The target is a nuclear transport factor 2 family protein from Acidobacteriota.

Target sequence: MSESDNTKVVESIFANFGRGDVPGVLAALAEDVEWLIPGPSIIPYAGLRRGHEEVAQFFMALGGAVEFEQFEPREFVAQGDTIIVLGFERGRVRATEKVFDNPWAMRFQLRRRRVVSFRSYEDTAAVAAAFSPQ

Starting nanobody, numbered sequentially along its chain: EVQLVESGGGVVQPGGSLRLSCAASGSISNIKLMAWYRQAPGKQRELVALIFKSGKSDSADSVKGRFTISRVNAKDTVYLQMNSLRPEDTALYYCYMTVRERGEPVTYWGQGTLVTVSS

Predicted starting complex, target first:
């Protein structure tokens, strides 16, 4: 698969996420996808998830915990079957009303136009602090 | 040939309720995900609600608390209970189902049922 084709798949994931189209996101993922969000347990949506249902549970947990004020994929870097996206988000934690700024990098590994592996790299300290009551 | 058949659409006053249903006709097994989408004139199709075989579900913020999705796995049927309807809920409502065929997700769409909320 070309790097351009893989980039379009990843762009579709962000577009579908931005409009809340969870089935559209899942359609771009392999059935046995590995989906990893780093962070301590105070971040309720952190952890490793496997397969479409568990990934959908991630999106539900994220939407229940955080209201995004900004979510911006900024820079796409492709090499072979790997896409790295650099971006930024600003979120407000519903439970604490605290705001976090979170620069991130997201790694997508694709096979046959499906994401088989996703991992986020981000400022987990900033996010965790926002989830802390004090 | 597999077809999704929606029913329950119609005309209703603001504040009213409707119950949509959708059943798969033909031979489909192991439906993993069922959903409702809607499309208002001149707008993009948008997700309304989804539900997995496990019974876990979610809905769009714009309908949360007003619409409830449910499914009956033995009947390959999904429902959308729509309460407290508003004029902005007027749209063509589509049933959507995902199954696995030969290791790949396959999706099916219904033809749509019209919901009109007239003030």
């Amino acid at each position: 698969m070309s790097e351009s084709d893989n980039t379009k798949v990843v762009e579709s994931i962000f577009a579908n996420f931005g409009r809340g189209d969870v089935p559209g996101v899942l359609a771009a993922l392999a059935e046995d996808v590995e989906w990893l969000i780093p962070g301590p347990s105070i971040i309720p949506y952190a952890g490793l998830r496997r397969g479409h249902e568990e990934v959908a549970q991630f999106f539900m947990a994220l939407g229940g915990a955080v209201e995004f004020e900004q979510f911006e994929p900024r820079e796409f870097v492709a090499q072979g079957d790997t896409i790295i996206v650099l971006g930024f988000e600003r979120g407000r934690v519903r439970a604490t009303e605290k705001v976090f700024d979170n620069p991130w990098a997201m790694r997508f590994q694709l096979r046959r136009r499906r994401v088989v592996s996703f991992r986020s790299y981000e400022d987990t300290a900033a996010v965790a602090a926002a989830f802390s009551p004090q | 040939e597999v077809q999704l058949v929606e029913s329950g659409g119609g005309v209703v006053q603001p504040g009213g309720s409707l119950r949509l249903s959708c059943a798969a006709s033909g031979s489909i097994s192991n439906i993993k995900l069922m959903a409702w989408y809607r499309q208002a004139p001149g707008k993009q199709r948008e997700l309304v609600a989804l539900i997995f075989k496990s019974g876990k579900s979610d809905s769009a913020d714009s309908v949360k608390g007003r619409f409830t999705i449910s499914r009956v796995n033995a009947k390959d049927t999904v429902y959308l209970q729509m309460n407290s309807l508003r004029p902005e809920d007027t749209a063509l409502y589509y049933c959507y189902m995902t199954v696995r065929e030969r290791g790949e997700p396959v999706t099916y769409w219904g033809q749509g049922t019209l919901v009109t909320v007239s003030s």

Every structure and binding outcome described here is a computational prediction, and none comes from an assay.

The first design carries S54T, at a binder serine in CDR2 that hydrogen-bonds to target E53. As a result of the swap, predicted affinity is lost. Threonine keeps the bond, but binder L50 leaves target V22 and P23, and among the new contacts binder R45 nears the like-charged target R19. The added methyl group may disturb how the wider surface sits.

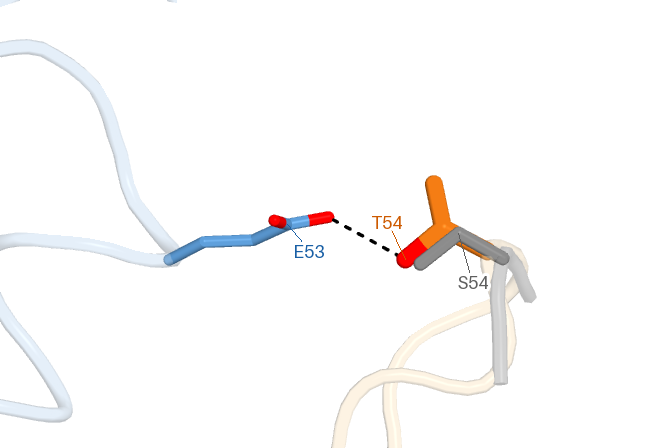
S54T beside target E53, with the old binder laid onto the new pose, the old side chain gray, the new one orange and target residues blue. Throughout, dashed lines are the polar contacts of just the one model drawn; the text follows the consensus of the predictions, so the two can differ.

The starting nanobody remains the running best. L50V shortens its CDR2 leucine, which rests against target V22 and P23. Given this swap, the binder is expected to bind far worse. Valine only grazes target M60, and the salt bridge from binder E104 to target R114 disappears. Hydrophobic character is apparently not enough without leucine's reach.

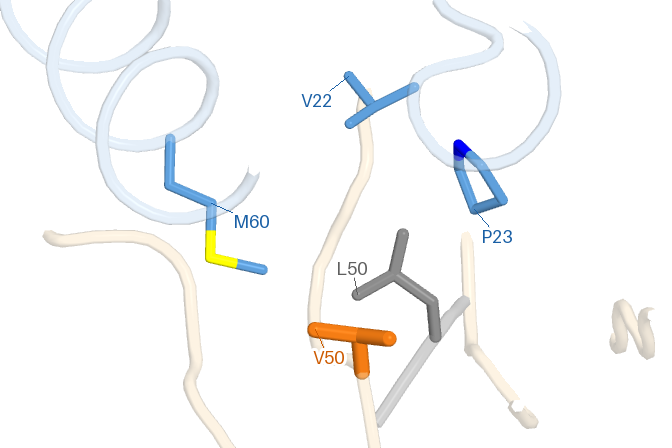
L50V with target V22, P23 and M60.

F52H replaces the CDR2 phenylalanine that nestles among target L26, H52, E53 and A56. The variant is predicted to leave the binder far less able to bind. No reliable pose emerges, so its contacts cannot be read, but a smaller, more polar ring is probably a poor substitute for phenylalanine on this helical surface.

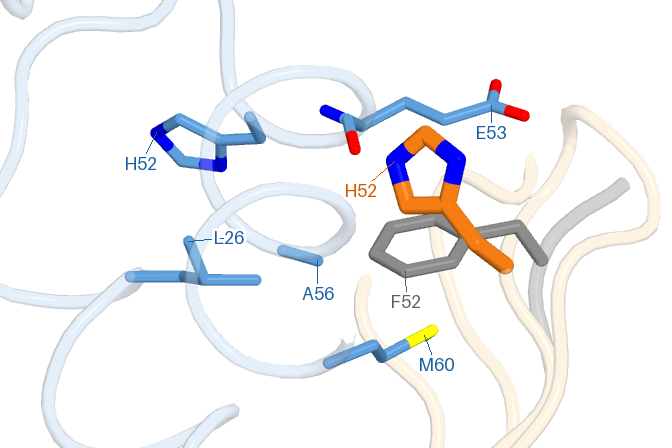
F52H laid onto the earlier design's pose, with target L26, H52, E53, A56 and M60.

S54D puts a carboxylate in place of the binder hydroxyl that bonds to target E53. The model reports greatly impaired binding, and the complex has no dependable arrangement. Repulsion between the new aspartate and the target glutamate is a plausible cause.

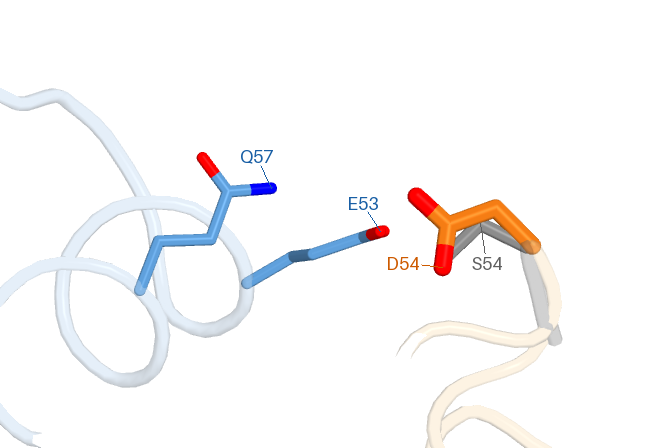
S54D laid onto the earlier design's pose, with target E53 and Q57.

S57I introduces a branched hydrophobic side chain where the binder's CDR2 serine just brushes target M60. Predicted affinity goes down. Isoleucine finds no lasting partner, and binder E104 loses its salt bridge to target R114. Merely lying near a methionine does not seem to give the larger side chain anything useful to cover.

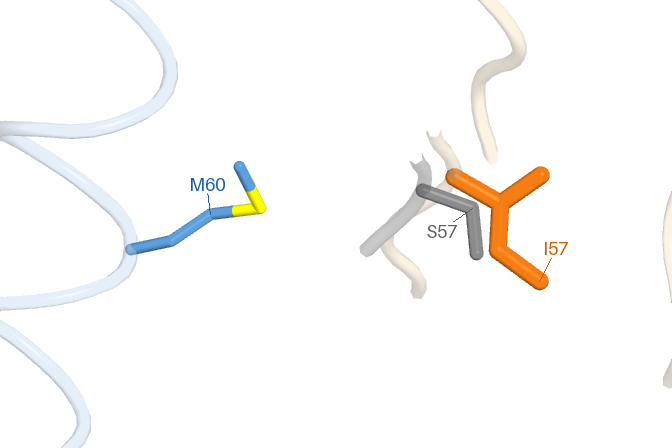
S57I with target M60.

F52N exchanges the binder ring lying against target L26, H52, E53 and A56 for a small amide. Evaluated computationally, the swap hurts binding severely. Asparagine touches and hydrogen-bonds to target E53 alone, and the pose shifts: binder L33 leaves target P23, and binder Y37 gives up target D21 while gaining V22. The new polar bond seems a poor return for the ring's broad packing.

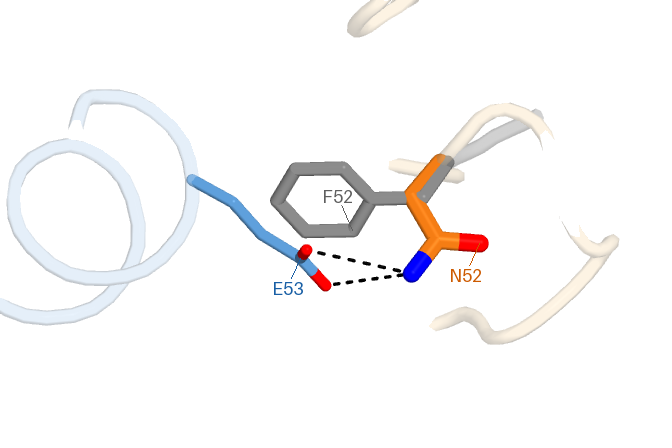
F52N with target E53, the old binder laid onto the new pose.

S57P places proline at the binder serine that skims target M60. As a result, affinity is lost in the prediction. Proline makes no persistent contact with the target and the other contacts hold, so they offer little explanation. Serine may simply suit the local backbone better.

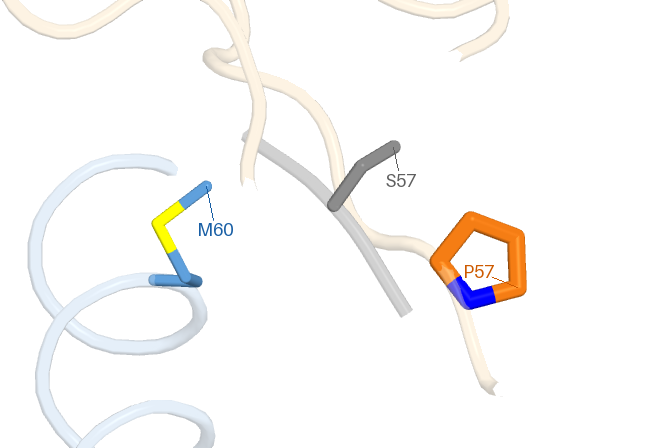
S57P with target M60.

F52Y adds a hydroxyl to the binder ring seated among target L26, H52, E53 and A56. With this swap, the nanobody is expected to bind far worse. The model cannot place the variant with confidence. One reading is that the site fits phenylalanine closely and has neither room nor a partner for a polar tip.

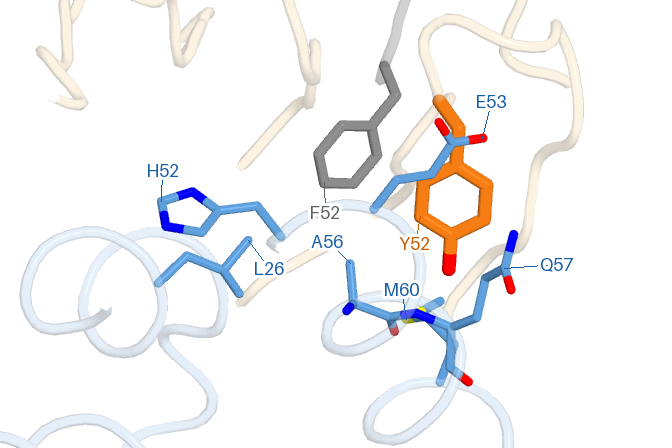
F52Y with target L26, H52, E53, A56, Q57 and M60.

P105N changes a CDR3 proline that leans on target R114. The variant is predicted to leave the binder better able to bind, and it becomes the running best. Asparagine hydrogen-bonds to target E31, while the salt bridge from binder E104 to target R114 is lost. An amide is a good donor for a carboxylate, and the bond to this loop glutamate appears to outweigh the contacts surrendered.

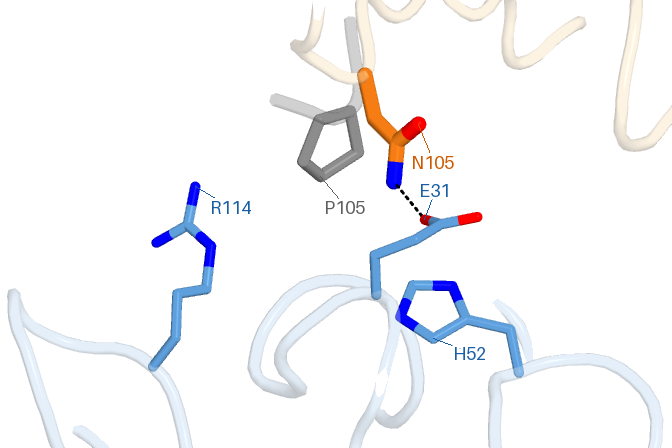
P105N with target E31, H52 and R114.

With P105N carried forward, K32H replaces the CDR1 lysine that forms a salt bridge with target E31. The model's verdict is sharply impaired binding. Histidine lies against target H52 and hydrogen-bonds to it, but both the salt bridge and the bond from binder N105 to target E31 vanish. A shorter, mostly neutral side chain probably cannot sustain the interactions around that glutamate.

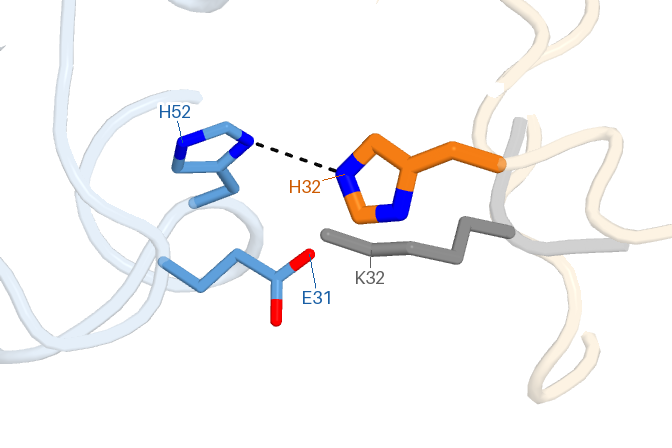
K32H with target E31 and H52.

K32L substitutes a hydrophobic side chain for the same binder lysine, the charged partner of target E31. Predicted affinity falls steeply. Leucine hardly reaches the glutamate, and binder N105 again loses its bond there, which suggests that the asparagine's contact depends on what occupies binder position 32.

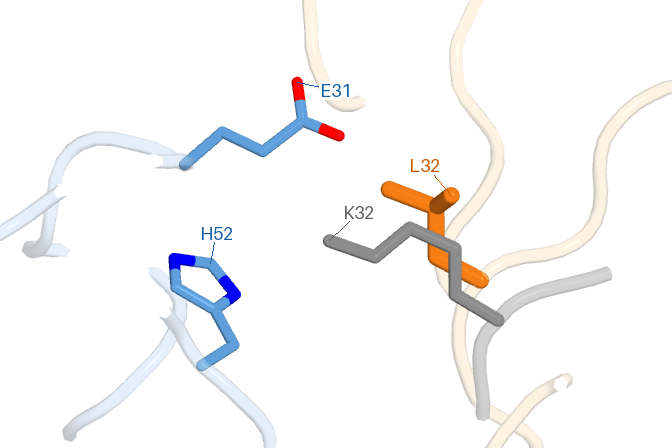
K32L with target E31 and H52.

S54H installs a ring where the binder's serine hydrogen-bonds to target E53. In the computed evaluation, this hurts binding. Histidine holds no stable contact with the target, and nearby binder F52 parts from target L26. Taken with threonine and aspartate, the result suggests that the position needs a hydroxyl on the smallest possible side chain.

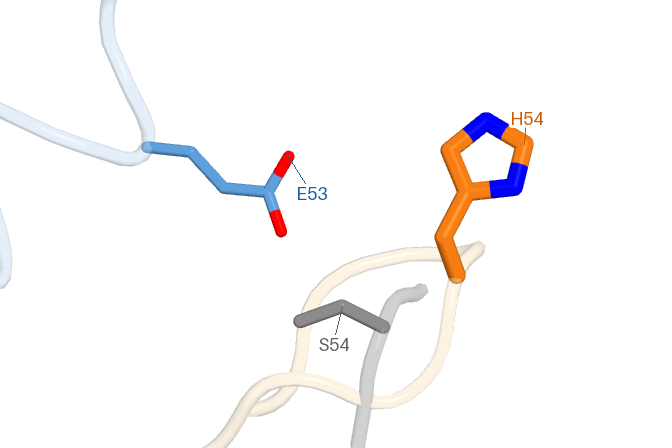
S54H with target E53.

Y96W enlarges the CDR3 tyrosine that sits against target P23. As a result, a great deal of predicted affinity is lost. Tryptophan meets target D21 instead, and the pose moves. Binder Y37 trades its hydrogen bond to target D21 for bonds to the backbone of G20 and V22, while binder L47 and L50 lose target P23 and V22 respectively. The bulkier ring likely pries apart the cluster around the target proline.

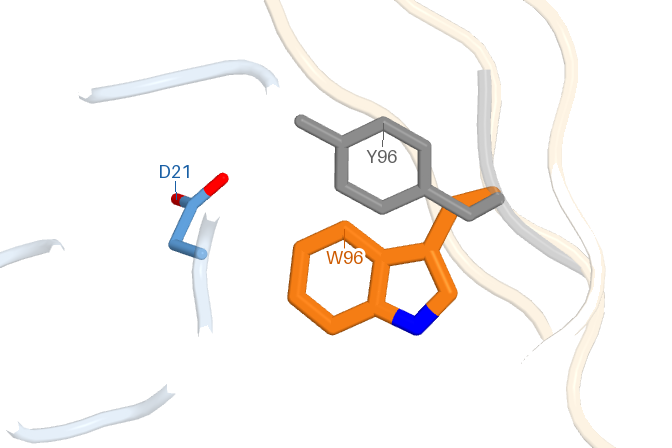
Y96W with target D21, the old binder laid onto the new pose.

L33M alters a CDR1 leucine that also touches target P23. Given this swap, the binder is expected to bind about as before, and the running best keeps its leucine. Methionine makes the same contact and nothing else changes, presumably because a flexible hydrophobic chain of similar size can fill the same space.

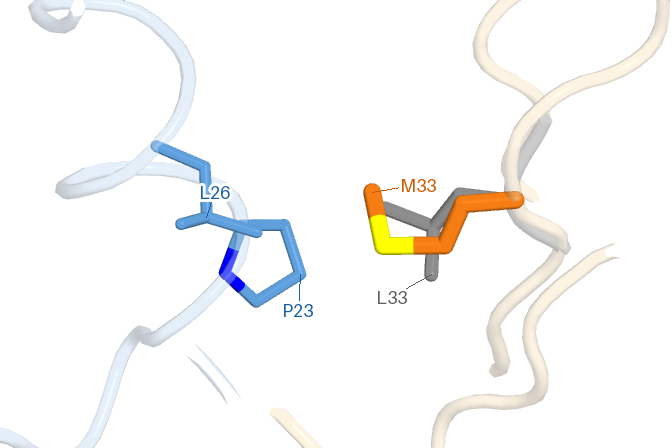
L33M with target P23 and L26.

K56P replaces a CDR2 lysine that has only glancing contact with target E53 and Q57. The variant is predicted to leave the binder about as able to bind, and it is not kept. Proline touches the same residues just as lightly, although binder F52 loses target L26. The lysine's charge appears to contribute little here.

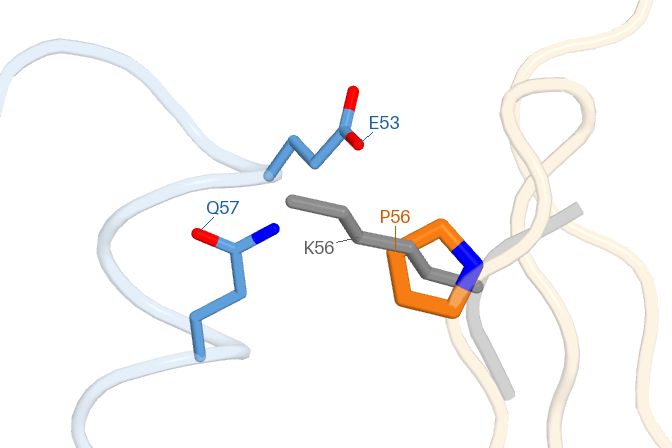
K56P with target E53 and Q57.

K32R retains the positive charge of the binder lysine paired with target E31 but changes its shape. The model returns heavily impaired binding. Arginine lies along the glutamate and keeps the salt bridge, yet the hydrogen bond from binder N105 is lost, as with histidine and leucine. Charge alone seems insufficient, and lysine's compact tip may be what lets both binder residues share the carboxylate.

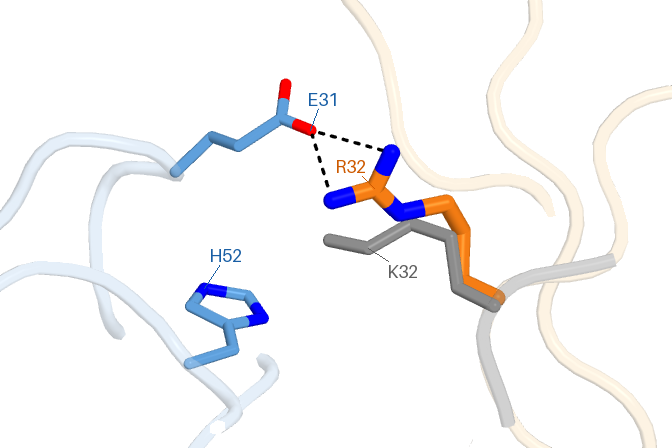
K32R with target E31 and H52.

K56L puts leucine in place of the binder lysine that grazes target E53 and Q57. Predicted affinity goes up by a large margin, and the design becomes the running best. Leucine settles against target E53, Q57 and M60, which lie along one side of a helix, and no other contact is lost. It probably covers the methionine and the carbon stems of the two polar side chains, a surface that neither lysine nor proline engages well.

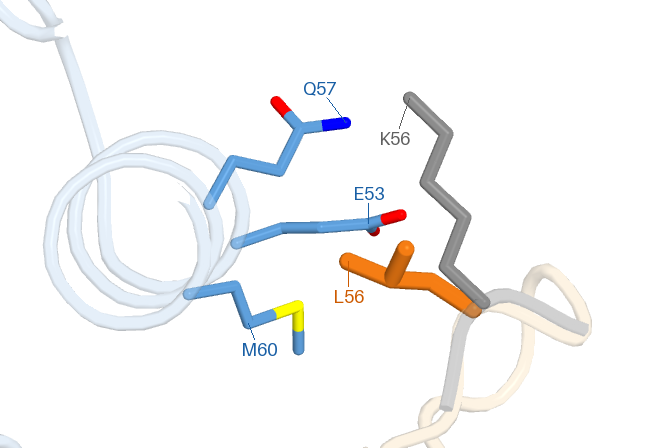
K56L with target E53, Q57 and M60.

The best design overall combines K56L and P105N. Its modelled interface is a confident one, and it is predicted to bind far better than the starting nanobody.

Final sequence: EVQLVESGGGVVQPGGSLRLSCAASGSISNIKLMAWYRQAPGKQRELVALIFKSGLSDSADSVKGRFTISRVNAKDTVYLQMNSLRPEDTALYYCYMTVRERGENVTYWGQGTLVTVSS

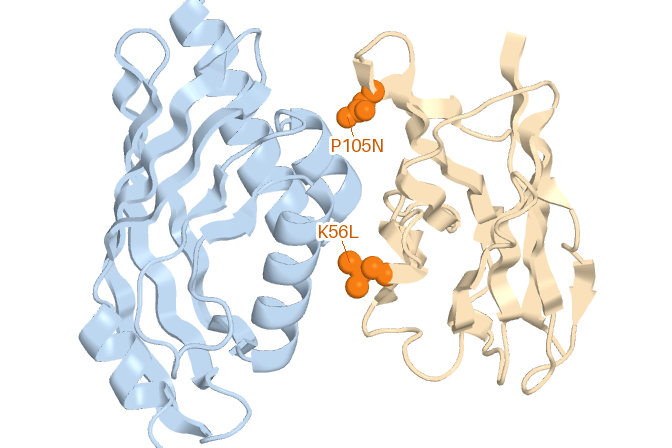
The whole final complex, with the target pale blue, the binder pale orange and the side chains changed by K56L and P105N as orange spheres.

The predictions favor a binder that fits three parts of this target closely. Around target D21, V22 and P23, they favor the hydrophobic and aromatic cluster of binder L33, Y37, L47, L50 and Y96, with Y37 also hydrogen-bonding to the aspartate. Methionine is tolerated at binder position 33, but the shorter valine at 50 and the larger tryptophan at 96 are both costly.

On the helical surface formed by target L26 and H52 through M60, they favor phenylalanine at binder position 52, a small serine hydroxyl at 54 and a hydrophobic leucine at 56, with binder D58 resting against target M60. Polar replacements at binder position 52, added bulk or negative charge at 54, and isoleucine or proline in place of serine at 57 are best avoided.

At target E31, they favor lysine at binder position 32 for the salt bridge and asparagine at 105 as a hydrogen-bond donor, with binder R100 alongside. Neutral replacements for that lysine fare poorly, and so does arginine. Across the interface, predicted binding benefits from preserving the shapes of the side chains that already fit and adding contacts beside them.